# A helical minibinder against an ArsR family transcriptional regulator

The starting design was a 69-residue minibinder that laid three helices against a mostly helical surface of its target, an ArsR family transcriptional regulator from Pseudomonadota.

Target sequence: MSRSLQHPTRDQIDLPMVLDCLSDPTRLAIVYTLAQHERAATELCCGDFNALSGKSNLAYHFAKLRESGLMLTRIVGTNRLMKLRREDLDARFPGLLDAVIKSAARDAKRLQIPDVETVGAG

Starting binder: MSRRRLLRILRRFYRNFGEAAKDLFRALLRAFKNEPPEDFRNFFRVLKDFLEEKGIDPAEFPGFDEKYV

A model of the two together, with the target as the first chain:
């Protein structure tokens, strides 16, 4: 049951799949939010993204992000914790992640980035 | 990944983000102007073709290196 979370190895991360994943506004907003909280003491969980869309299937978007190699999901108890795979992405595609984050920051309102007020408000 | 799939991805980027897609493409070109990974060379080759297909002036994308394409 806990074996449902497969992640590509660093070498399996595929540029077209990464770009395909990022071409969706919801997934780009998730990536940007994870980037803004990379240095936070508290890791983000699935519930931190509920504001992105009530009708959106967040589980589907999280699966696409995991399968692309952009996001690592860890299961800790009943929580699914999420972070960017920065080391793998930087090794595989130097500069890609930072370029994406910088571009998204300039167009934040177009991306409808959620207001995750100071990660760990709980 | 085939050229056809990359073109579909680029079209979706452009449809969904308009000028923001261009900003991302410019940022990628700037980040890799000196040491493009092999996967990025193929992507930039297809990107150049996509821009020409759309009639977009390549001057909007400073840093296209002849070695990419």
């Amino acid at each position: 049951m806990s074996r449902s979370l497969q992640h590509p190895t660093r070498d399996q991360i595929d540029l077209p799949m990464v770009l395909d994943c990022l071409s969706d506004p919801t997934r780009l907003a998730i990536v940007y939010t994870l980037a803004q909280h990379e240095r936070a003491a508290t890791e983000l969980c699935c519930g931190d993204f509920n504001a992105l869309s009530g009708k959106s299937n967040l589980a589907y978007h999280f699966a696409k992000l995991r399968e692309s190699g952009l996001m690592l999901t860890r299961i800790v108890g009943t929580n699914r914790l999420m972070k960017l795979r920065r080391e793998d992405l930087d090794a595989r595609f130097p500069g890609l992640l930072d370029a994406v984050i910088k571009s998204a920051a300039r167009d934040a309102k177009r991306l409808q980035i959620p207001d995750v007020e100071t990660v760990g408000a709980g | 990944m085939s050229r056809r799939r990359l073109l579909r991805i680029l079209r979706r980027f452009y449809r969904n983000f308009g000028e923001a897609a261009k900003d991302l493409f410019r940022a990628l070109l700037r980040a890799f102007k000196n040491e493009p990974p092999e996967d990025f060379r193929n992507f930039f080759r297809v990107l150049k073709d996509f821009l020409e297909e759309k009639g977009i002036d390549p001057a909007e994308f400073p840093g296209f290196d002849e070695k990419y394409v």

Binder helix 1 rested I9, F13 and F17 along the target from P16 to L28, while binder R12 paired with target D20. Helix 2 followed the target from F93 to R110, and helix 3 covered target L15 and F93. All structures and binding changes here are computed predictions, not observations.

1. The first candidate, L24->R, replaced a helix 2 leucine that lay against target V100 and S103. It was predicted to be severely damaging. No reliable pose emerged, probably because a long, charged side chain suited the nonpolar surface at V100 poorly.

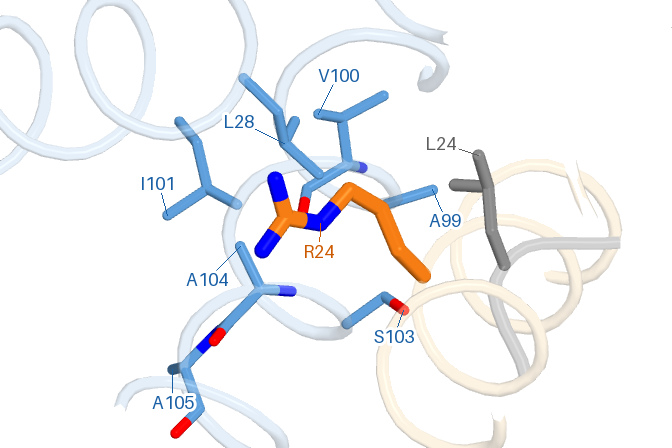
L24->R overlaid on the earlier pose near target V100 and S103, with the old side chain gray, the new one orange and target residues blue. Only one of the repeated predictions is pictured each time, with dashes for its possible hydrogen bonds; only those that persist from model to model count as bonds in the text.

2. F13->S + F17->Y + F32->T changed rings that touched, respectively, target L19, L22 and S23; S23, P25, L28 and L111; and F93 through L96. The calculation strongly disfavored the combination and could not place the binder with confidence. Lost hydrophobic surface was the likely cause, though no one mutation could be blamed.

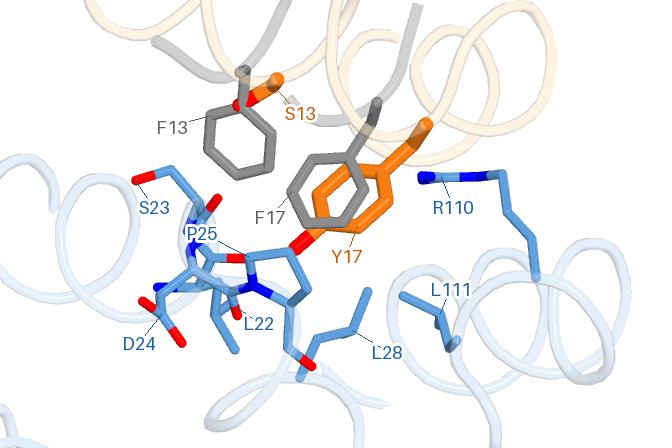
F17->Y and F13->S beside target L22, S23, P25 and L28.

3. In L6->W + A27->Y + F40->V, the old leucine met target P16, the alanine A99, and the phenylalanine L15, F93 and L96. This candidate came out behind in the prediction. In a shifted pose, binder W6 added target L19 and Y27 hydrogen-bonded to the target P94 backbone, but V40 made no lasting contact. The gains apparently failed to offset the packing that helix 3 lost.

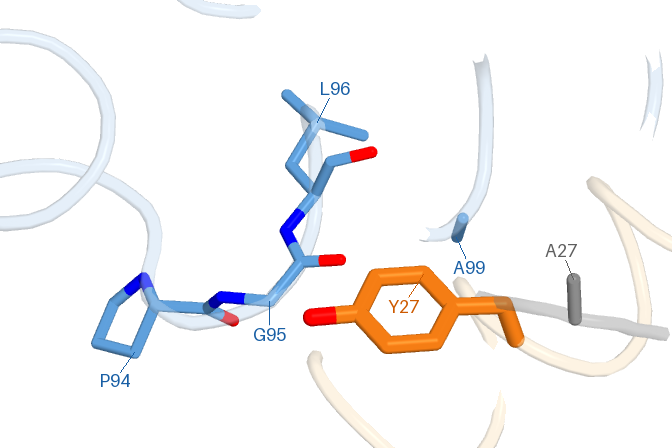
A27->Y beside target P94, G95, L96 and A99.

4. L24->E put an acid where leucine had met target V100 and S103. It was computed to be highly unfavorable, leaving no dependable pose. With both charges failing here, the position seemed to need a nonpolar side chain.

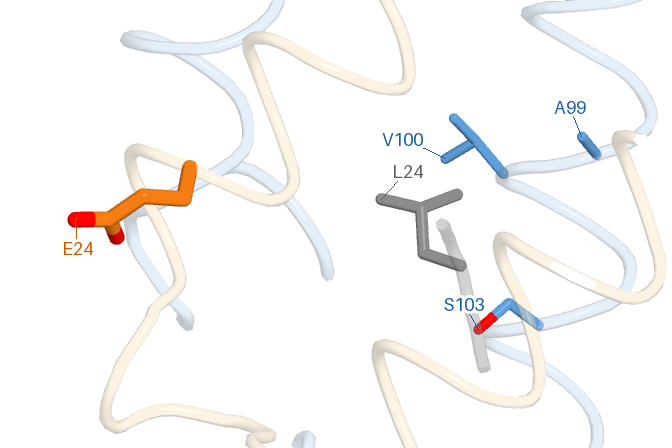
L24->E overlaid on the earlier pose near target A99, V100 and S103.

5. L28->D altered the next turn of binder helix 2, where leucine leaned on target L96. It was predicted to be very harmful, and the starting design remained the current lead. The binder's placement became uncertain, plausibly because burying a carboxylate against leucine strips away its water without compensation.

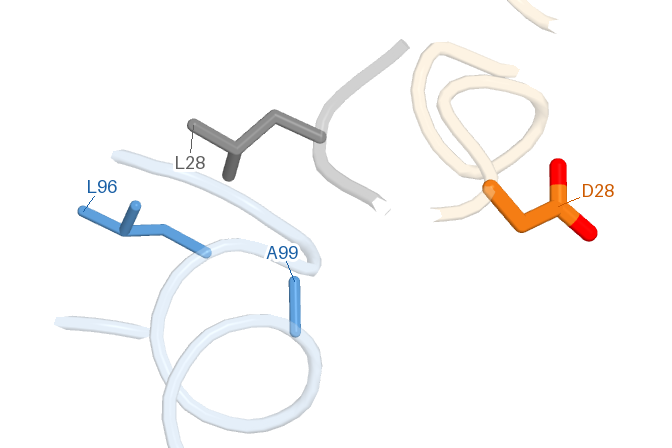
L28->D overlaid on the earlier pose near target L96 and A99.

6. A31->L enlarged a helix 2 residue that only grazed target G95. The calculation strongly favored it, and it became the current lead. Binder L31 now sat against G95, although neighboring F32 let go of target P94. Glycine leaves the backbone exposed, and leucine probably covered surface that alanine could scarcely reach.

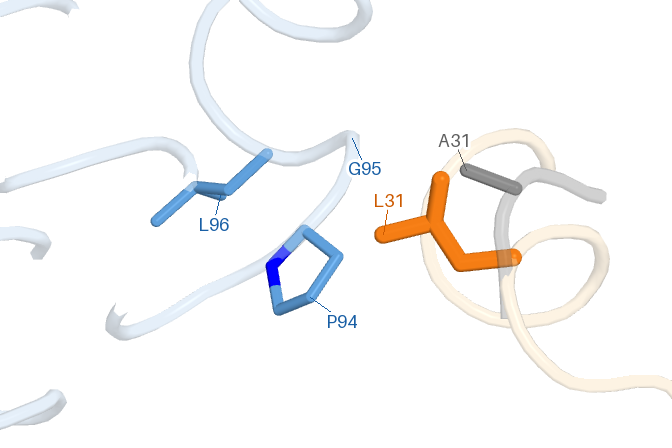
A31->L beside target P94, G95 and L96.

7. L6->F + F17->L + D23->E came next. Binder L6 had touched target P16, F17 had spanned target S23, P25, L28 and L111, and D23 had brushed target S103 and R106. The candidate came out far behind in the prediction. Binder F6 and E23 kept similar contacts, but L17 lost target L111 while gaining a backbone hydrogen bond to R110, and binder D39 lost its salt bridge to target R92. Thinner packing at position 17 may have contributed.

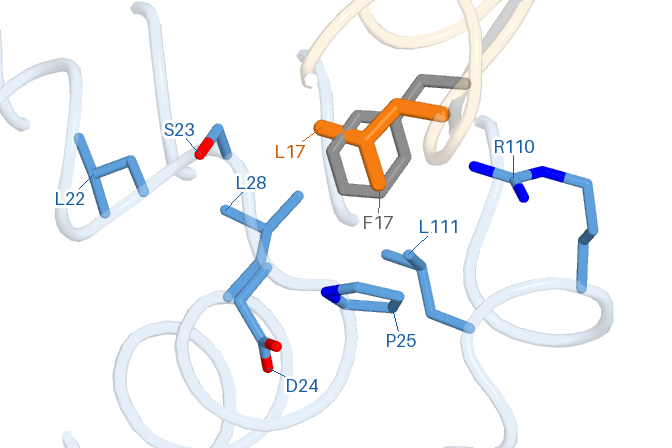
F17->L among target S23, P25, L28, R110 and L111.

8. F43->Y added a hydroxyl to a helix 3 ring resting on target L19. This was predicted to be highly damaging. Binder Y43 held no stable contact, the pose moved, and binder L6 and I9 left target P16. The hydroxyl presumably lacked room or a polar partner in these greasy surroundings.

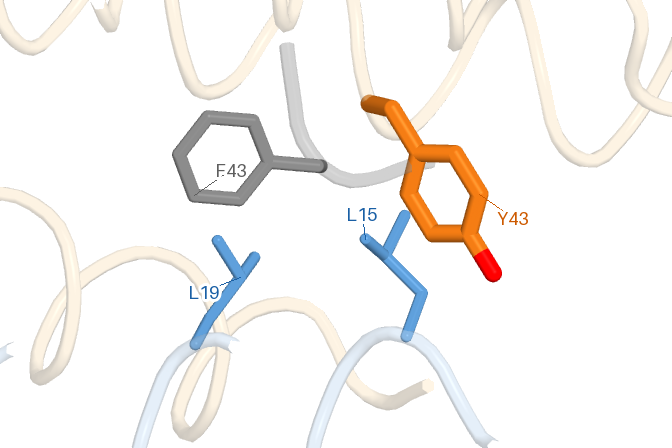
F43->Y near target L15 and L19.

9. F13->L + L31->A + F40->A trimmed side chains that had contacted, in turn, target L19, L22 and S23; G95; and L15 and F93. The set was computed to be very unfavorable. The binder slid, leaving L13 skimming its old partners, A31 on target L15 and A40 disengaged, and the salt bridge from binder R12 to target D20 broke. Removing bulk from all three helices together was probably too much.

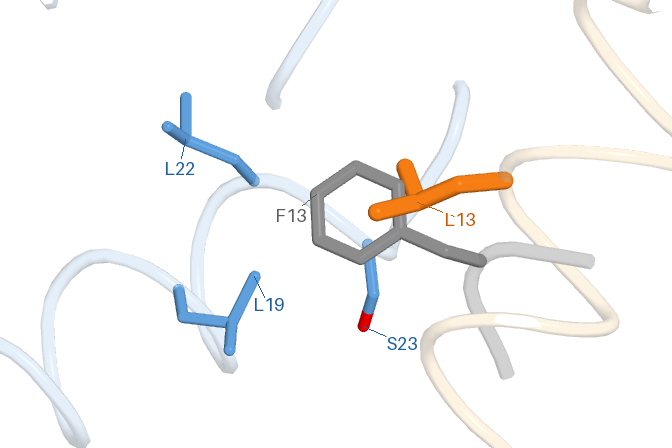
F13->L beside target L19, L22 and S23.

10. N16->L replaced a helix 1 asparagine that hydrogen-bonded to the target S23 backbone and touched P25. It was predicted to be tolerated, with no clear gain, and was not kept. In an altered pose, binder L16 lay on target S23 and P25 and made a backbone hydrogen bond to R110, while binder L6 and I9 lost target P16. Gains and losses seemed to cancel.

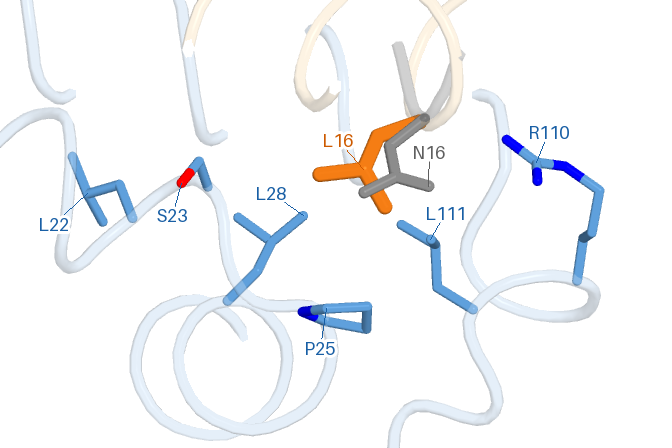
N16->L near target S23, P25 and R110, with the old binder overlaid on the new pose.

11. R5->M + F13->R + L31->V changed the residues lying on target P16, on L19, L22 and S23, and on G95, respectively. The calculation heavily disfavored it, and no convincing complex formed. A charge facing the target's leucines was a plausible culprit, but its effect could not be separated from the other mutations.

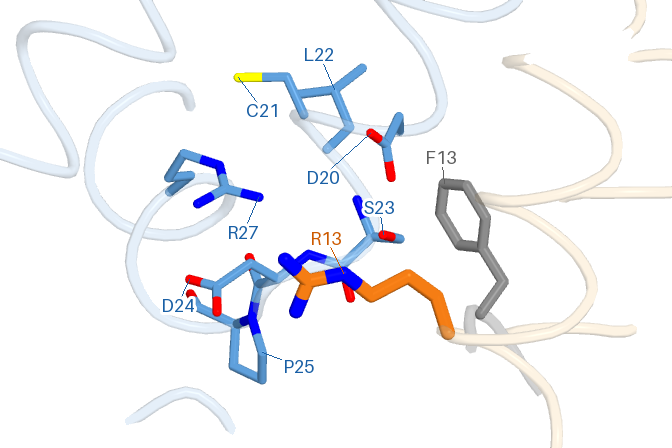
F13->R overlaid on the earlier pose near target D20, L22 and S23.

12. In L6->F + N16->L + A27->V, the old residues touched target P16, held S23 and P25, and just reached A99, in that order. The combination was predicted to be advantageous and became the current lead. Binder F6 stayed on target P16, L16 covered target S23, P25 and L28, and V27 lightly met target P94 through L96 and A99. The pose shifted, bringing binder F17 onto target S103 and binder R5 into a salt bridge with target D20. Since N16->L alone had been neutral, the gain probably required one or both accompanying mutations.

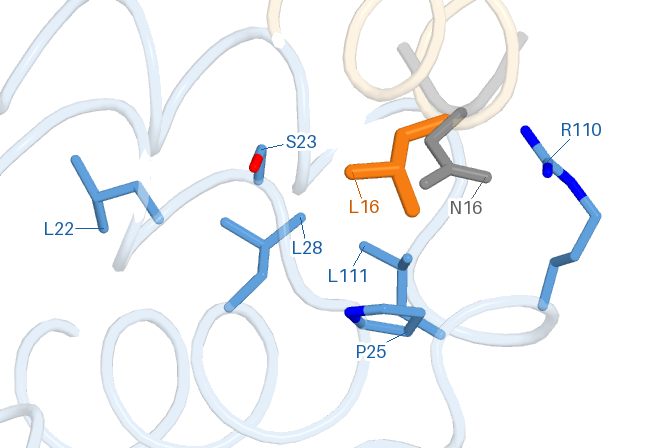
N16->L near target S23, P25, L28 and R110, with the old binder overlaid on the new pose.

13. R30->L + L31->W + E35->F altered helix 2 and the following loop. Binder R30 had hydrogen-bonded to the target P94 backbone, L31 by now lay on target F93 and L96, and E35 touched target L15 near the like-charged D14. The result was predicted to be very harmful. Binder L30 and F35 made no persistent contact, while W31 kept target F93 but traded L96 for L15 and a hydrogen bond to the R92 backbone. The bulky indole or the lost arginine bond may have been responsible.

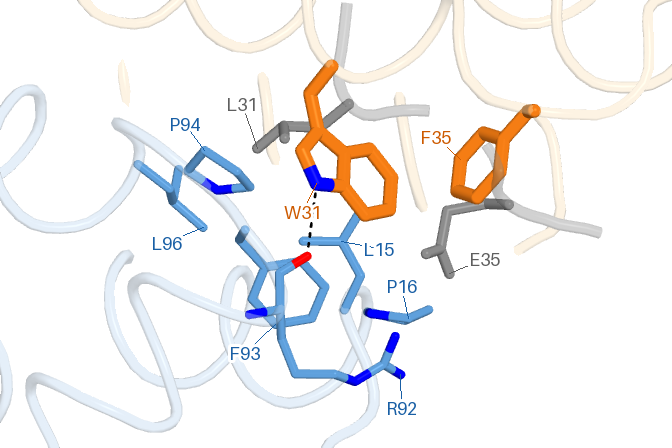
L31->W and E35->F near target L15, R92, F93 and L96.

14. R5->Q removed the charge from a helix 1 residue paired with target D20. It was predicted to be harmless, and the current lead stayed unchanged. Binder Q5 had no regular partner, so the salt bridge seemed dispensable, perhaps because binder R12 also engaged D20.

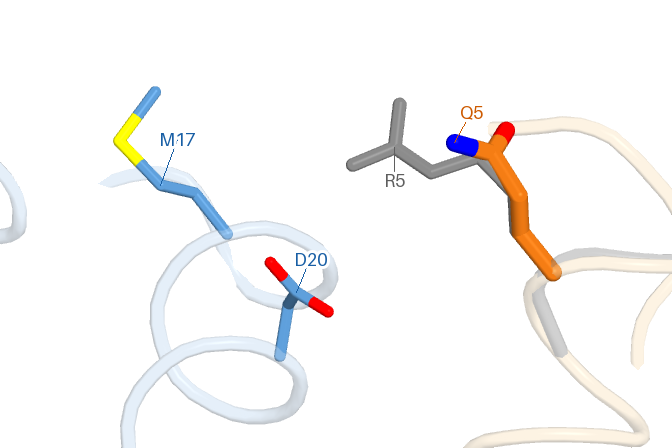
R5->Q near target M17 and D20.

15. V46->A shortened a helix 3 residue with no sustained target contact. It came out ahead in the prediction and became the current lead. Alanine made no such contact either, so the interface did not explain the gain.

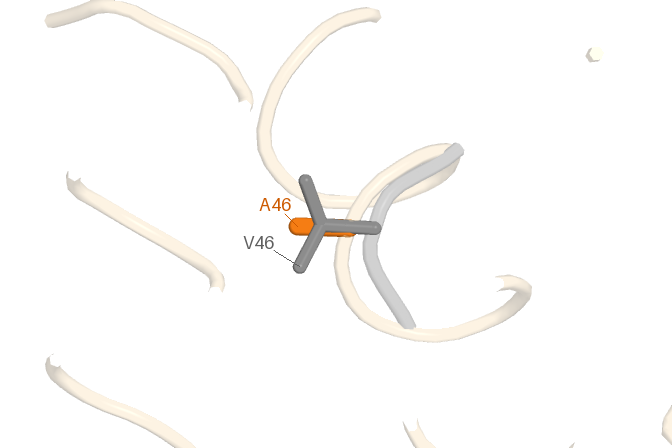
V46->A, with no target residue close enough to show.

16. F13->L, this time alone, replaced the ring lying across target L19, L22 and S23. It came out about level in the prediction and was not adopted. Binder L13 retained only target S23, and binder R12 lost target D20 while binder E35 gained a salt bridge to target R92. Leucine apparently sufficed in this background, hinting that candidate 9 owed much of its loss to its other mutations.

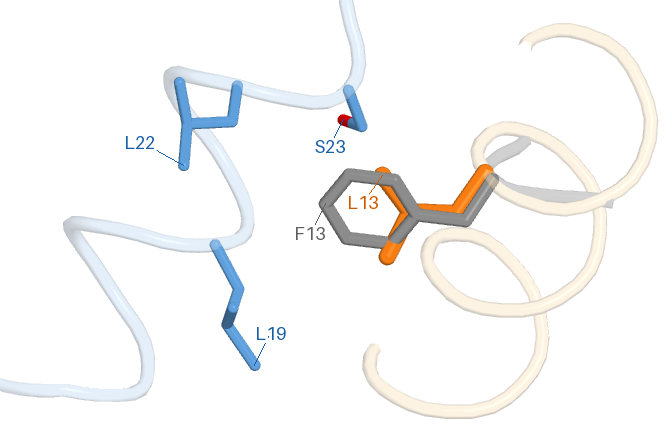
F13->L with target L19, L22 and S23.

The best design was candidate 15, carrying L6->F + N16->L + A27->V + A31->L + V46->A. It came out far ahead of the start in the prediction, with a confidently modelled interface.

Final binder: MSRRRFLRILRRFYRLFGEAAKDLFRVLLRLFKNEPPEDFRNFFRALKDFLEEKGIDPAEFPGFDEKYV

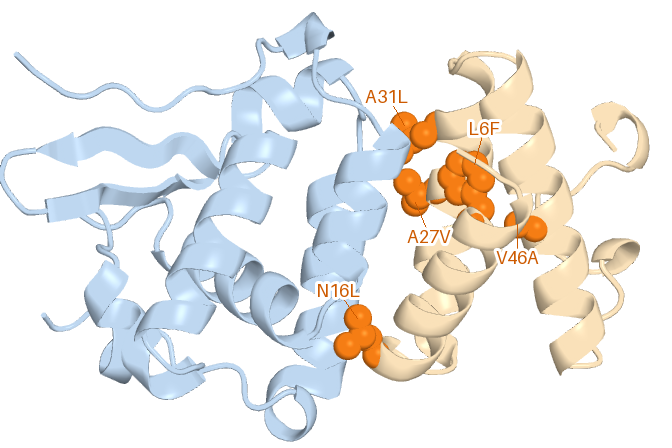
The final complex, with the target pale blue, the binder pale orange and side chains that differ from the start as orange spheres.

Against this target, the predictions favored a broad hydrophobic face. On binder helix 1, that meant F6 on target P16, I9 and F13 around target L19, and L16 and F17 around target L28, with leucine also acceptable at position 13. On helix 2, it meant leucines at 24, 28 and 31, facing target V100, L19 and the F93 to L96 stretch respectively, with binder F32 over target L15, P16 and L19. Leucine at 31 gave the largest predicted gain from a single mutation, and alanine was preferred to valine at 46, outside the contacts. Binder R12 and D23 added salt bridges to target D20 and R106, though either bridge to D20 could be lost at little predicted cost.

The calculations argued against charge at binder position 24, aspartate at 28 and tyrosine at 43. Less certainly, because they appeared only in combinations, polar residues at 13, smaller side chains at 17, 32 and 40, and valine or tryptophan at 31 were also disfavored.